# Fitting a nanobody to a DUF2922 domain-containing protein

This site on a DUF2922 domain-containing protein poses a problem of mixed chemistry. Its strands and loops put hydrophobic side chains beside charges and exposed backbone groups. A binder has to cover greasy surface while compensating any polar group that it cuts off from water.

The target sequence: MASEKFIVLQFKKNRGQIVPGEMRQASNAVSAEKIAAAMAPRVIGVAAYSVMVDEETGDMASPRLISQHGETTDIAA

The starting nanobody (VHH): QLQLVESGGGLVQAGGSMRLSCAASRNILLSKLGWHRQAPGKQRELVAKIILDDPSYADSVKGRFTISRDNTKNTVYLQMNSLKVEDTAVYYCAARVAFTNRTYWGQGTQVTVSS

Computed backbone of the complex, before any changes:
């Protein structure tokens, strides 16, 4: 059974590339957006996403951008 | 290519503790991470997994083993306490990469629990 999960990804620059560096889980979309906004002044980039996660297999699909600040990359690319 | 390298295995007396490490060659932040083991003559079995921040465990190790990760080091750990002879196996680190759904395996590290 797949469930919707909400995450906040902090981005960093590594050798000229923007990559995710840290991740936090949030309880809902509003909380994820608030966490991302609070982090934004302290990081190069931050994005909040929802993703569908199959809790048996761990397979992830359907990432949906909730908000972003600064320099970020598409996590599904 | 993602490369996974296990370390920390060895010989330990029953009742003892041991921590296994698995270093990843690239970012594993969104990967499903797991530890599996294979005892001689048996099929490989899942021991512990972590999806995002949510760990889960096989019944045989619940309460004794803890999976964790250090995202700054791209490393996943398995803390094994109250070890039993039945825990003797080769332990493998596995990562299932988000969205591509490919699974990568390490070479394994031997854990031997003596009575």
């Amino acid at each position: 059974m797949a469930s919707e999960k909400f995450i906040v990804l902090q981005f960093k620059k590594n050798r000229g590339q923007i990559v995710p560096g840290e991740m936090r889980q949030a309880s809902n979309a509003v909380s994820a957006e608030k966490i991302a906004a609070a982090m934004a002044p302290r990081v190069i980039g931050v994005a909040a996403y929802s993703v569908m996660v199959d809790e048996e297999t761990g397979d992830m699909a359907s990432p949906r951008l909730i908000s972003q600040h600064g320099e970020t990359t598409d996590i599904a690319a | 290519q993602l490369q996974l390298v296990e370390s920390g295995g060895g010989l330990v007396q029953a009742g003892g503790s041991m921590r296994l490490s698995c270093a990843a060659s690239r970012n594993i932040l969104l990967s499903k991470l797991g530890w599996h083991r294979q005892a001689p003559g048996k099929q490989r079995e899942l021991v512990a997994k972590i999806i995002l921040d949510d760990p889960s465990y096989a019944d045989s190790v619940k309460g004794r083993f803890t999976i964790s990760r250090d995202n700054t080091k791209n490393t996943v750990y398995l803390q094994m306490n109250s070890l039993k002879v039945e825990d003797t196996a080769v332990y493998y680190c596995a990562a299932r990469v988000a969205f591509t759904n490919r699974t990568y395996w390490g070479q394994g590290t031997q854990v031997t629990v003596s009575s």

Every effect on binding is judged by scoring the interface of a predicted complex, so neither structures nor outcomes are measured. Numbering is sequential along each chain, with no antibody scheme. Each design is made from, and compared with, the best so far, called the template.

## 1. Arg96 to Tyr

Changing binder Arg96 to Tyr, in CDR3, underperforms in silico. Arginine forms a salt bridge with target Asp59, which neutral tyrosine cannot reproduce. That loss is a plausible cause, although the variant cannot be placed reliably on the target.

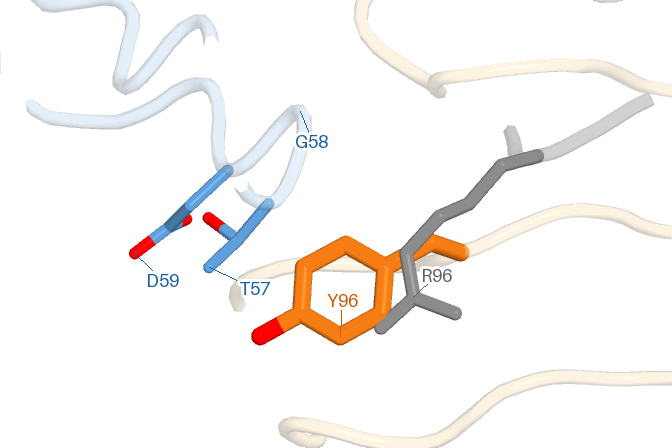
Arg96 to Tyr beside target Thr57, Gly58 and Asp59, with the old side chain gray, the new one orange and target residues blue. In every panel, a dashed line is a polar contact in that particular model; the text counts only contacts that most of the models share.

## 2. Leu52 to Trp

The predicted effect of Leu52 to Trp, in CDR2, is negative. Leucine nestles among target Lys5, Ile7, Met23, Gln25 and Met60. Tryptophan keeps all but Lys5, and binder Phe99 picks up target Val51. The broad ring may simply fit this patch less well.

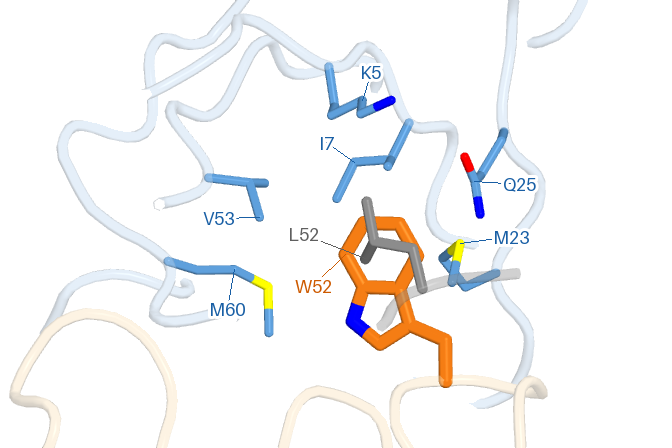
Leu52 to Trp among target Lys5, Ile7, Met23, Gln25 and Met60.

## 3. Leu52 to Tyr

Leu52 to Tyr is far inferior by the score. No trustworthy binding geometry emerges, so the new contacts are unknown. Together with tryptophan, it suggests that leucine's largely nonpolar seat accommodates aromatic rings poorly.

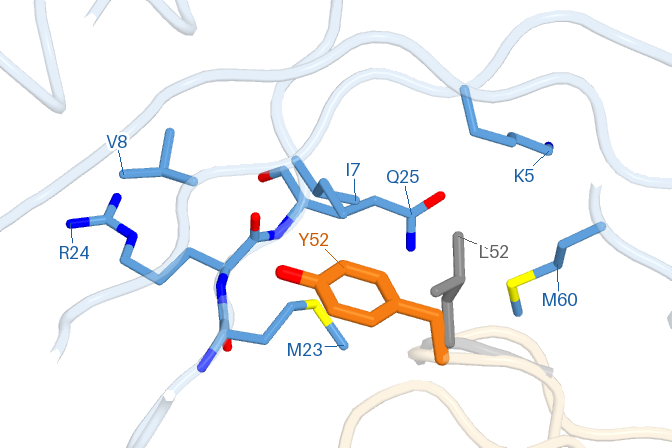
Leu52 to Tyr, laid onto the template's pose, near target Ile7, Met23, Gln25 and Met60.

## 4. Ala98 to Ser

With Ala98 to Ser in CDR3, the design outperforms the template in silico and replaces it. Serine keeps alanine's packing against target Met60 and adds a hydrogen bond to that residue's backbone, a likely source of the gain. Elsewhere, binder Leu52 reaches target Val51 and binder Asn71 meets target Gly21, while binder Phe99 leaves target Ala61 and Ala76.

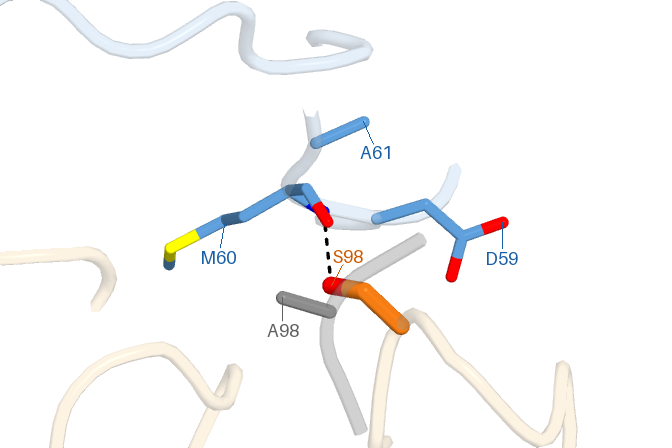
Ala98 to Ser beside target Asp59, Met60 and Ala61, with the old binder laid onto the new pose.

## 5. Phe99 to Arg

Phe99 to Arg, next along CDR3, is superior by the score and is carried forward. Neither side chain holds a consistent target contact in this comparison. Target Met60 gains packing from binder Ile51 and loses it from binder Ser98, an exchange that does not clearly explain the improvement.

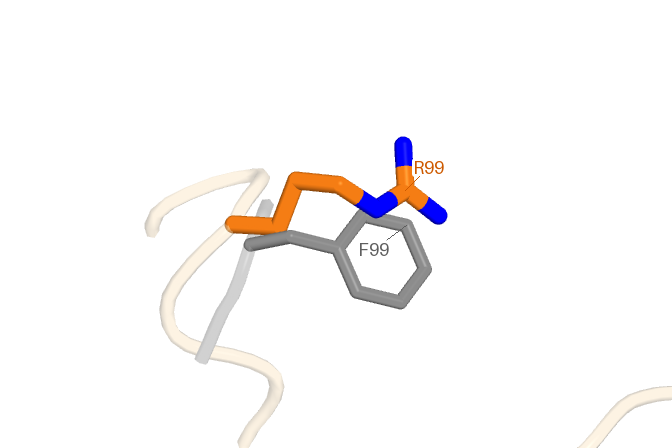
Phe99 to Arg, with no target residue close enough to be drawn.

## 6. Leu29 to Tyr

In CDR1, Leu29 to Tyr has a negative predicted effect. Leucine touches target Leu9, Pro20, Met23 and Ile75, whereas tyrosine retains only Pro20 and Ile75. The ring seems unable to settle into this hydrophobic cluster. New contacts from binder Leu30 to target Ala76 and binder Ser98 to target Asp59 apparently do not compensate.

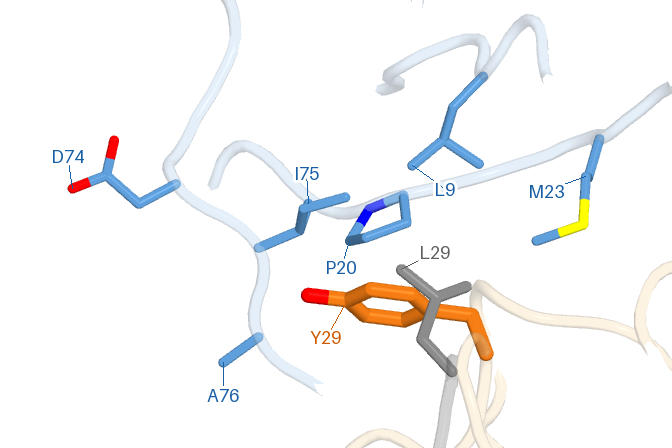
Leu29 to Tyr near target Leu9, Pro20, Met23 and Ile75.

## 7. Lys32 to Ala and Asp53 to Thr

Combining Lys32 to Ala in CDR1 with Asp53 to Thr in CDR2 outperforms in silico, and both enter the template. Alanine stays against target Gly58 but gives up lysine's packing and backbone hydrogen bond at target Thr57. Threonine drops aspartate's bond to the backbone of target Gln25, keeps one to its side chain, and adds packing against target Met23 and Arg24. Binder Thr72 loses contacts with target Val19 and Pro20.

Threonine's mix of hydroxyl and methyl groups may suit this partly polar surface, but neither substitution can be credited alone.

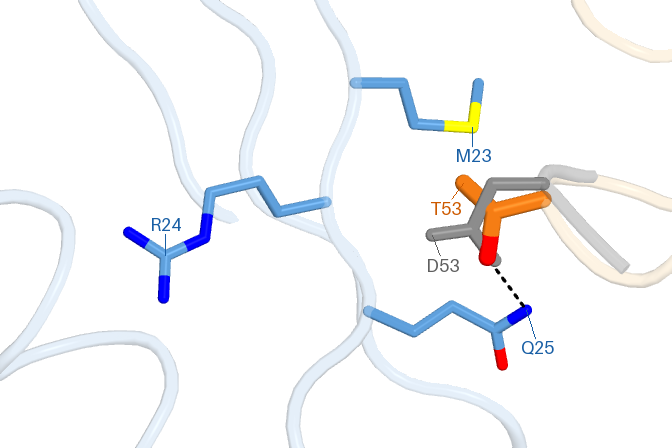
Asp53 to Thr beside target Met23, Arg24 and Gln25.

## 8. Ala32 to Leu and Ile51 to Asn

Ala32 to Leu, with Ile51 to Asn in CDR2, underperforms severely in silico. Leucine, like alanine, meets only target Gly58. Asparagine trades isoleucine's contact with target Glu55 for Gly58 and remains against Met60, while binder Thr53 loses target Arg24. Crowding at position 32 or a polar amide against methionine could be responsible.

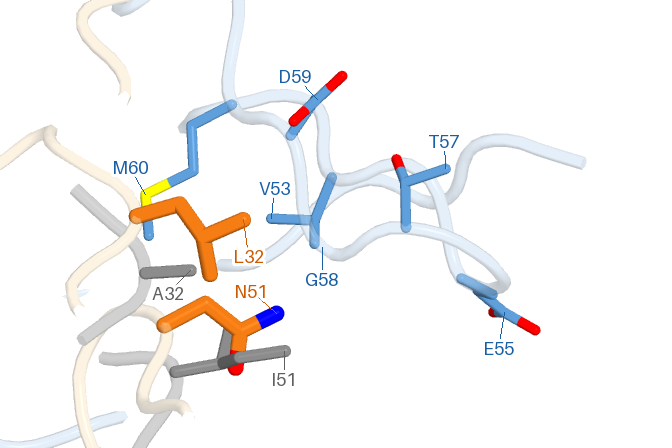
Ile51 to Asn and Ala32 to Leu near target Glu55, Gly58 and Met60.

## 9. Leu29 to Ile and Ala32 to Lys

The predicted effect of Leu29 to Ile plus Ala32 to Lys is neutral, so the template stands. Isoleucine keeps all of leucine's hydrophobic partners, and lysine recovers its bond to the backbone of target Thr57 in place of the Gly58 contact. This hints that Thr53 mattered more in design 7, though the present substitutions could offset each other.

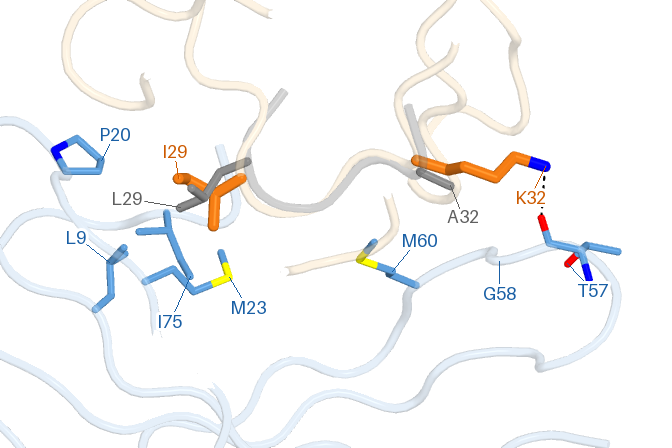
Leu29 to Ile and Ala32 to Lys with target Leu9, Pro20, Met23, Thr57, Gly58 and Ile75.

## 10. Leu30 to Phe and Arg96 to Pro

A design pairing Leu30 to Phe in CDR1 with Arg96 to Pro is inferior by the score. Phenylalanine keeps target Pro63 and Ile75 and exchanges Met60 for Ile7, Tyr49 and Val51, while binder Leu29 loses target Leu9. Proline only grazes target Asp59. The missing salt bridge is a reasonable suspect, but phenylalanine's own effect remains unresolved.

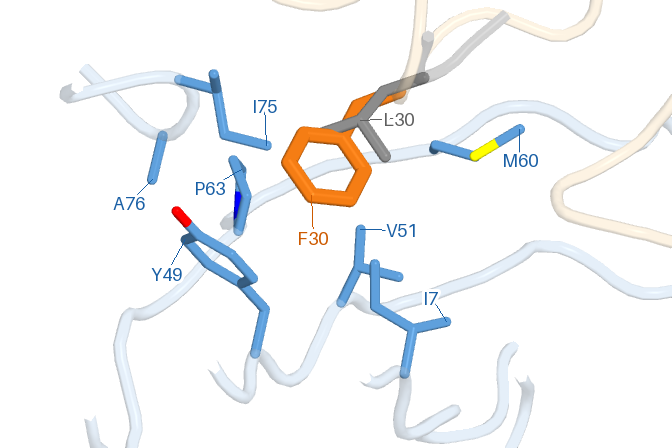
Leu30 to Phe among target Ile7, Tyr49, Val51, Met60, Pro63 and Ile75.

## 11. Leu52 to Ile

Leu52 to Ile underperforms in silico. The isomer keeps most of leucine's partners but misses target Val51. Binder Thr53 also loses target Met23, and binder Ser98 its bond to the backbone of target Met60. With size and hydrophobicity nearly unchanged, the position of the branch appears to matter.

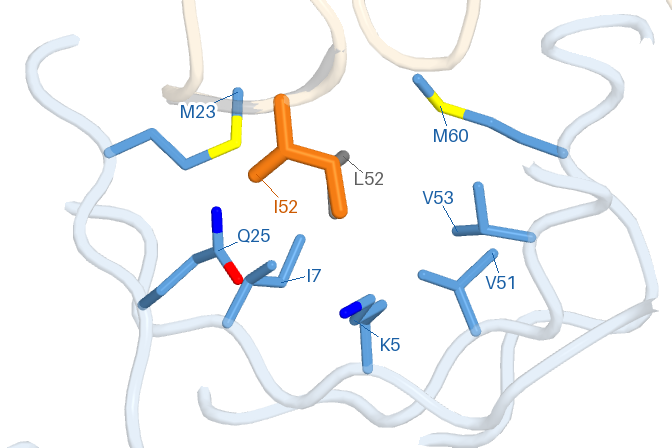
Leu52 to Ile among target Ile7, Met23, Val51 and Met60.

## 12. Asp54 to Ser

Asp54 to Ser in CDR2 is about level by the score and is not kept. Both residues hydrogen-bond to target Gln25, which now also bonds to the backbone of binder Thr53. The negative charge therefore seems dispensable here.

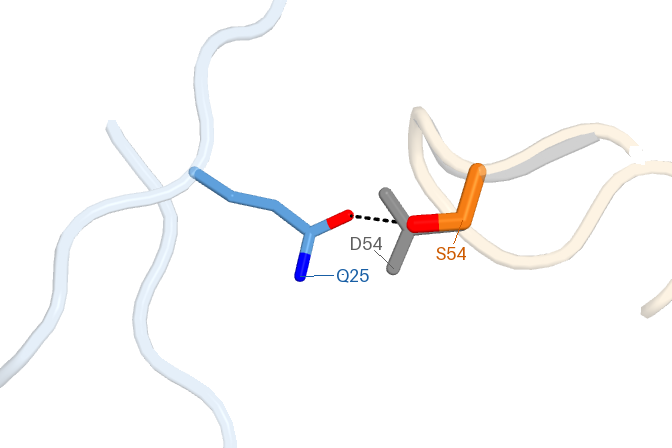
Asp54 to Ser beside target Gln25.

## 13. Ile51 to Val

Shortening binder Ile51 to Val roughly matches the template in silico, and isoleucine stays. Valine rests against target Gly58 instead of Glu55 and Met60. This position apparently allows an aliphatic side chain more than one way to pack.

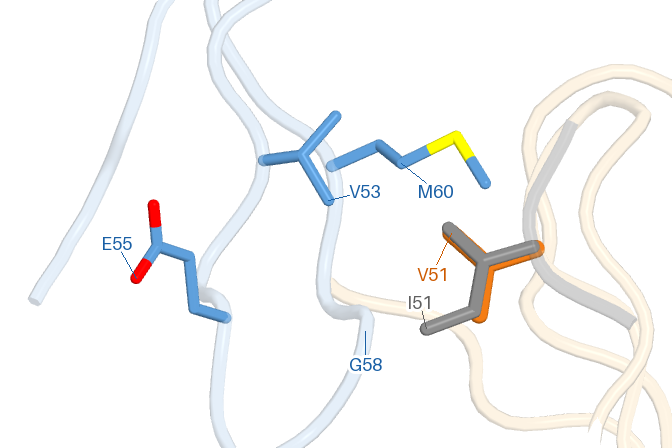
Ile51 to Val near target Val53, Glu55, Gly58 and Met60.

## 14. Leu52 to Met

For Leu52 to Met, the predicted effect is strongly negative. Methionine swaps target Val51 for Val53 and keeps the other partners. Binder Thr53 loses target Arg24, and binder Thr72 loses its bond to the backbone of target Pro20. An unbranched, flexible chain may seat the loop less well, although these modest shifts hardly explain so large a drop.

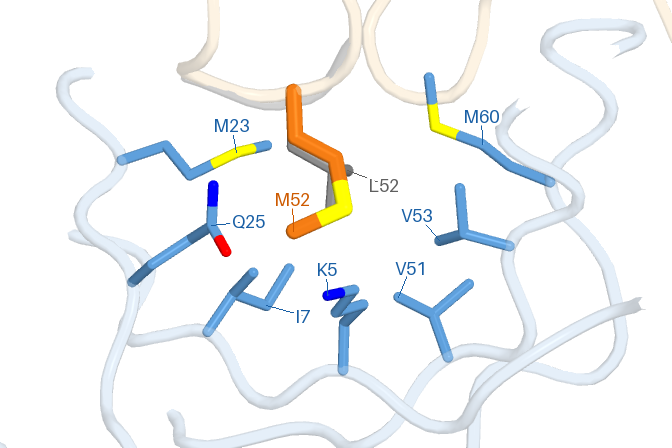
Leu52 to Met among target Ile7, Met23, Val51, Val53 and Met60.

## 15. Leu30 to Asp

By the score, Leu30 to Asp is greatly inferior. Leucine lies against target Met60, Pro63 and Ile75, while aspartate merely brushes Met60 and Ala77. Binder Leu29 also parts from target Leu9 and Met23. A carboxylate is costly to strip of water, which probably disrupts this nonpolar packing.

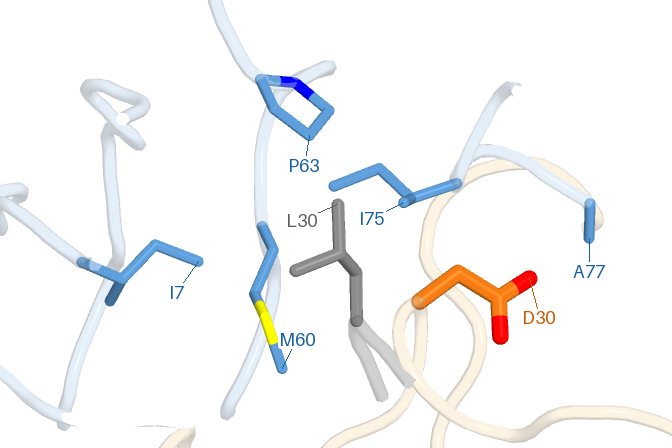
Leu30 to Asp near target Met60, Pro63, Ile75 and Ala77.

## 16. Arg96 to Tyr

Made on the current template, Arg96 to Tyr again has a negative predicted effect. The salt bridge to target Asp59 disappears, and tyrosine finds no lasting partner. The same outcome in different backgrounds supports the inference that the charge pair contributes.

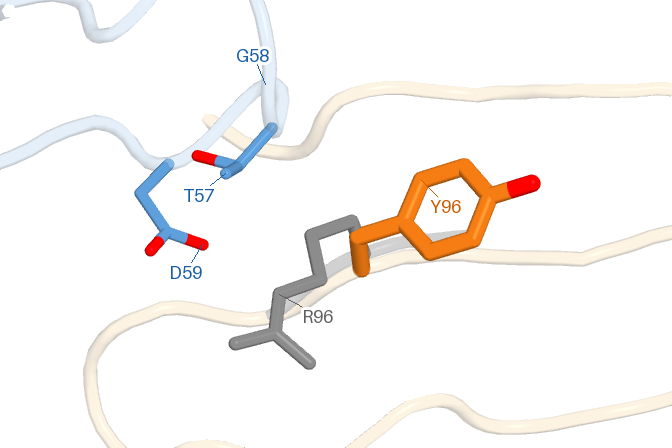
Arg96 to Tyr beside target Thr57, Gly58 and Asp59.

## 17. Ile51 to Leu and Leu52 to Gly

Together, Ile51 to Leu and Leu52 to Gly underperform by a wide margin in silico. The modelled complex is too uncertain to assign contacts. Glycine removes the side chain that lay against target Ile7, Met23 and Val51 and makes the backbone more flexible. That is the likelier cause, but the substitution at binder position 51 may contribute.

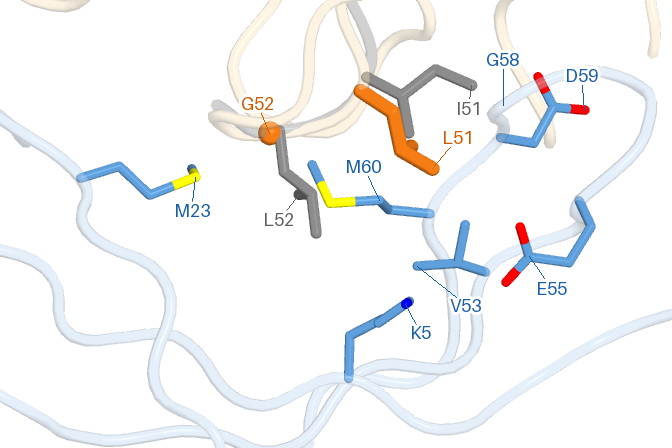
Leu52 to Gly and Ile51 to Leu near target Lys5, Met23, Glu55 and Met60.

## What the target asks of a binder

The best overall is design 7, carrying Lys32 to Ala, Asp53 to Thr, Ala98 to Ser and Phe99 to Arg. It is far superior to the start by the score, and its interface is predicted with confidence.

Its sequence: QLQLVESGGGLVQAGGSMRLSCAASRNILLSALGWHRQAPGKQRELVAKIILTDPSYADSVKGRFTISRDNTKNTVYLQMNSLKVEDTAVYYCAARVSRTNRTYWGQGTQVTVSS

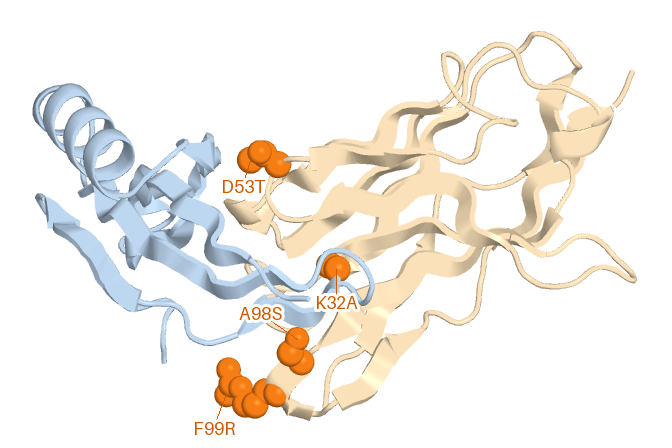
The final complex, with the target pale blue, the binder pale orange and side chains that differ from the start as orange spheres.

The predictions favor an aliphatic core built from binder positions 29, 30 and 52, covering the target surface around Ile7, Leu9, Met23, Met60 and Ile75. Leucine at 52 beats every replacement tried. Leucine also suits 30, position 29 appears to accept leucine or isoleucine, and neighboring 51 takes isoleucine or valine.

Around that core, they favor binder Arg96 opposite target Asp59, serine at 98 bonding to the backbone of target Met60, and small polar residues at 53 and 54 facing target Gln25. Binder position 32 appears to tolerate alanine or lysine, and arginine is preferred to phenylalanine at 99 for no evident contact reason.

They disfavor aromatic rings at 29 or 52, even conservative swaps at 52, a negative charge at 30, loss of Arg96, and the pairing of Leu32 with Asn51.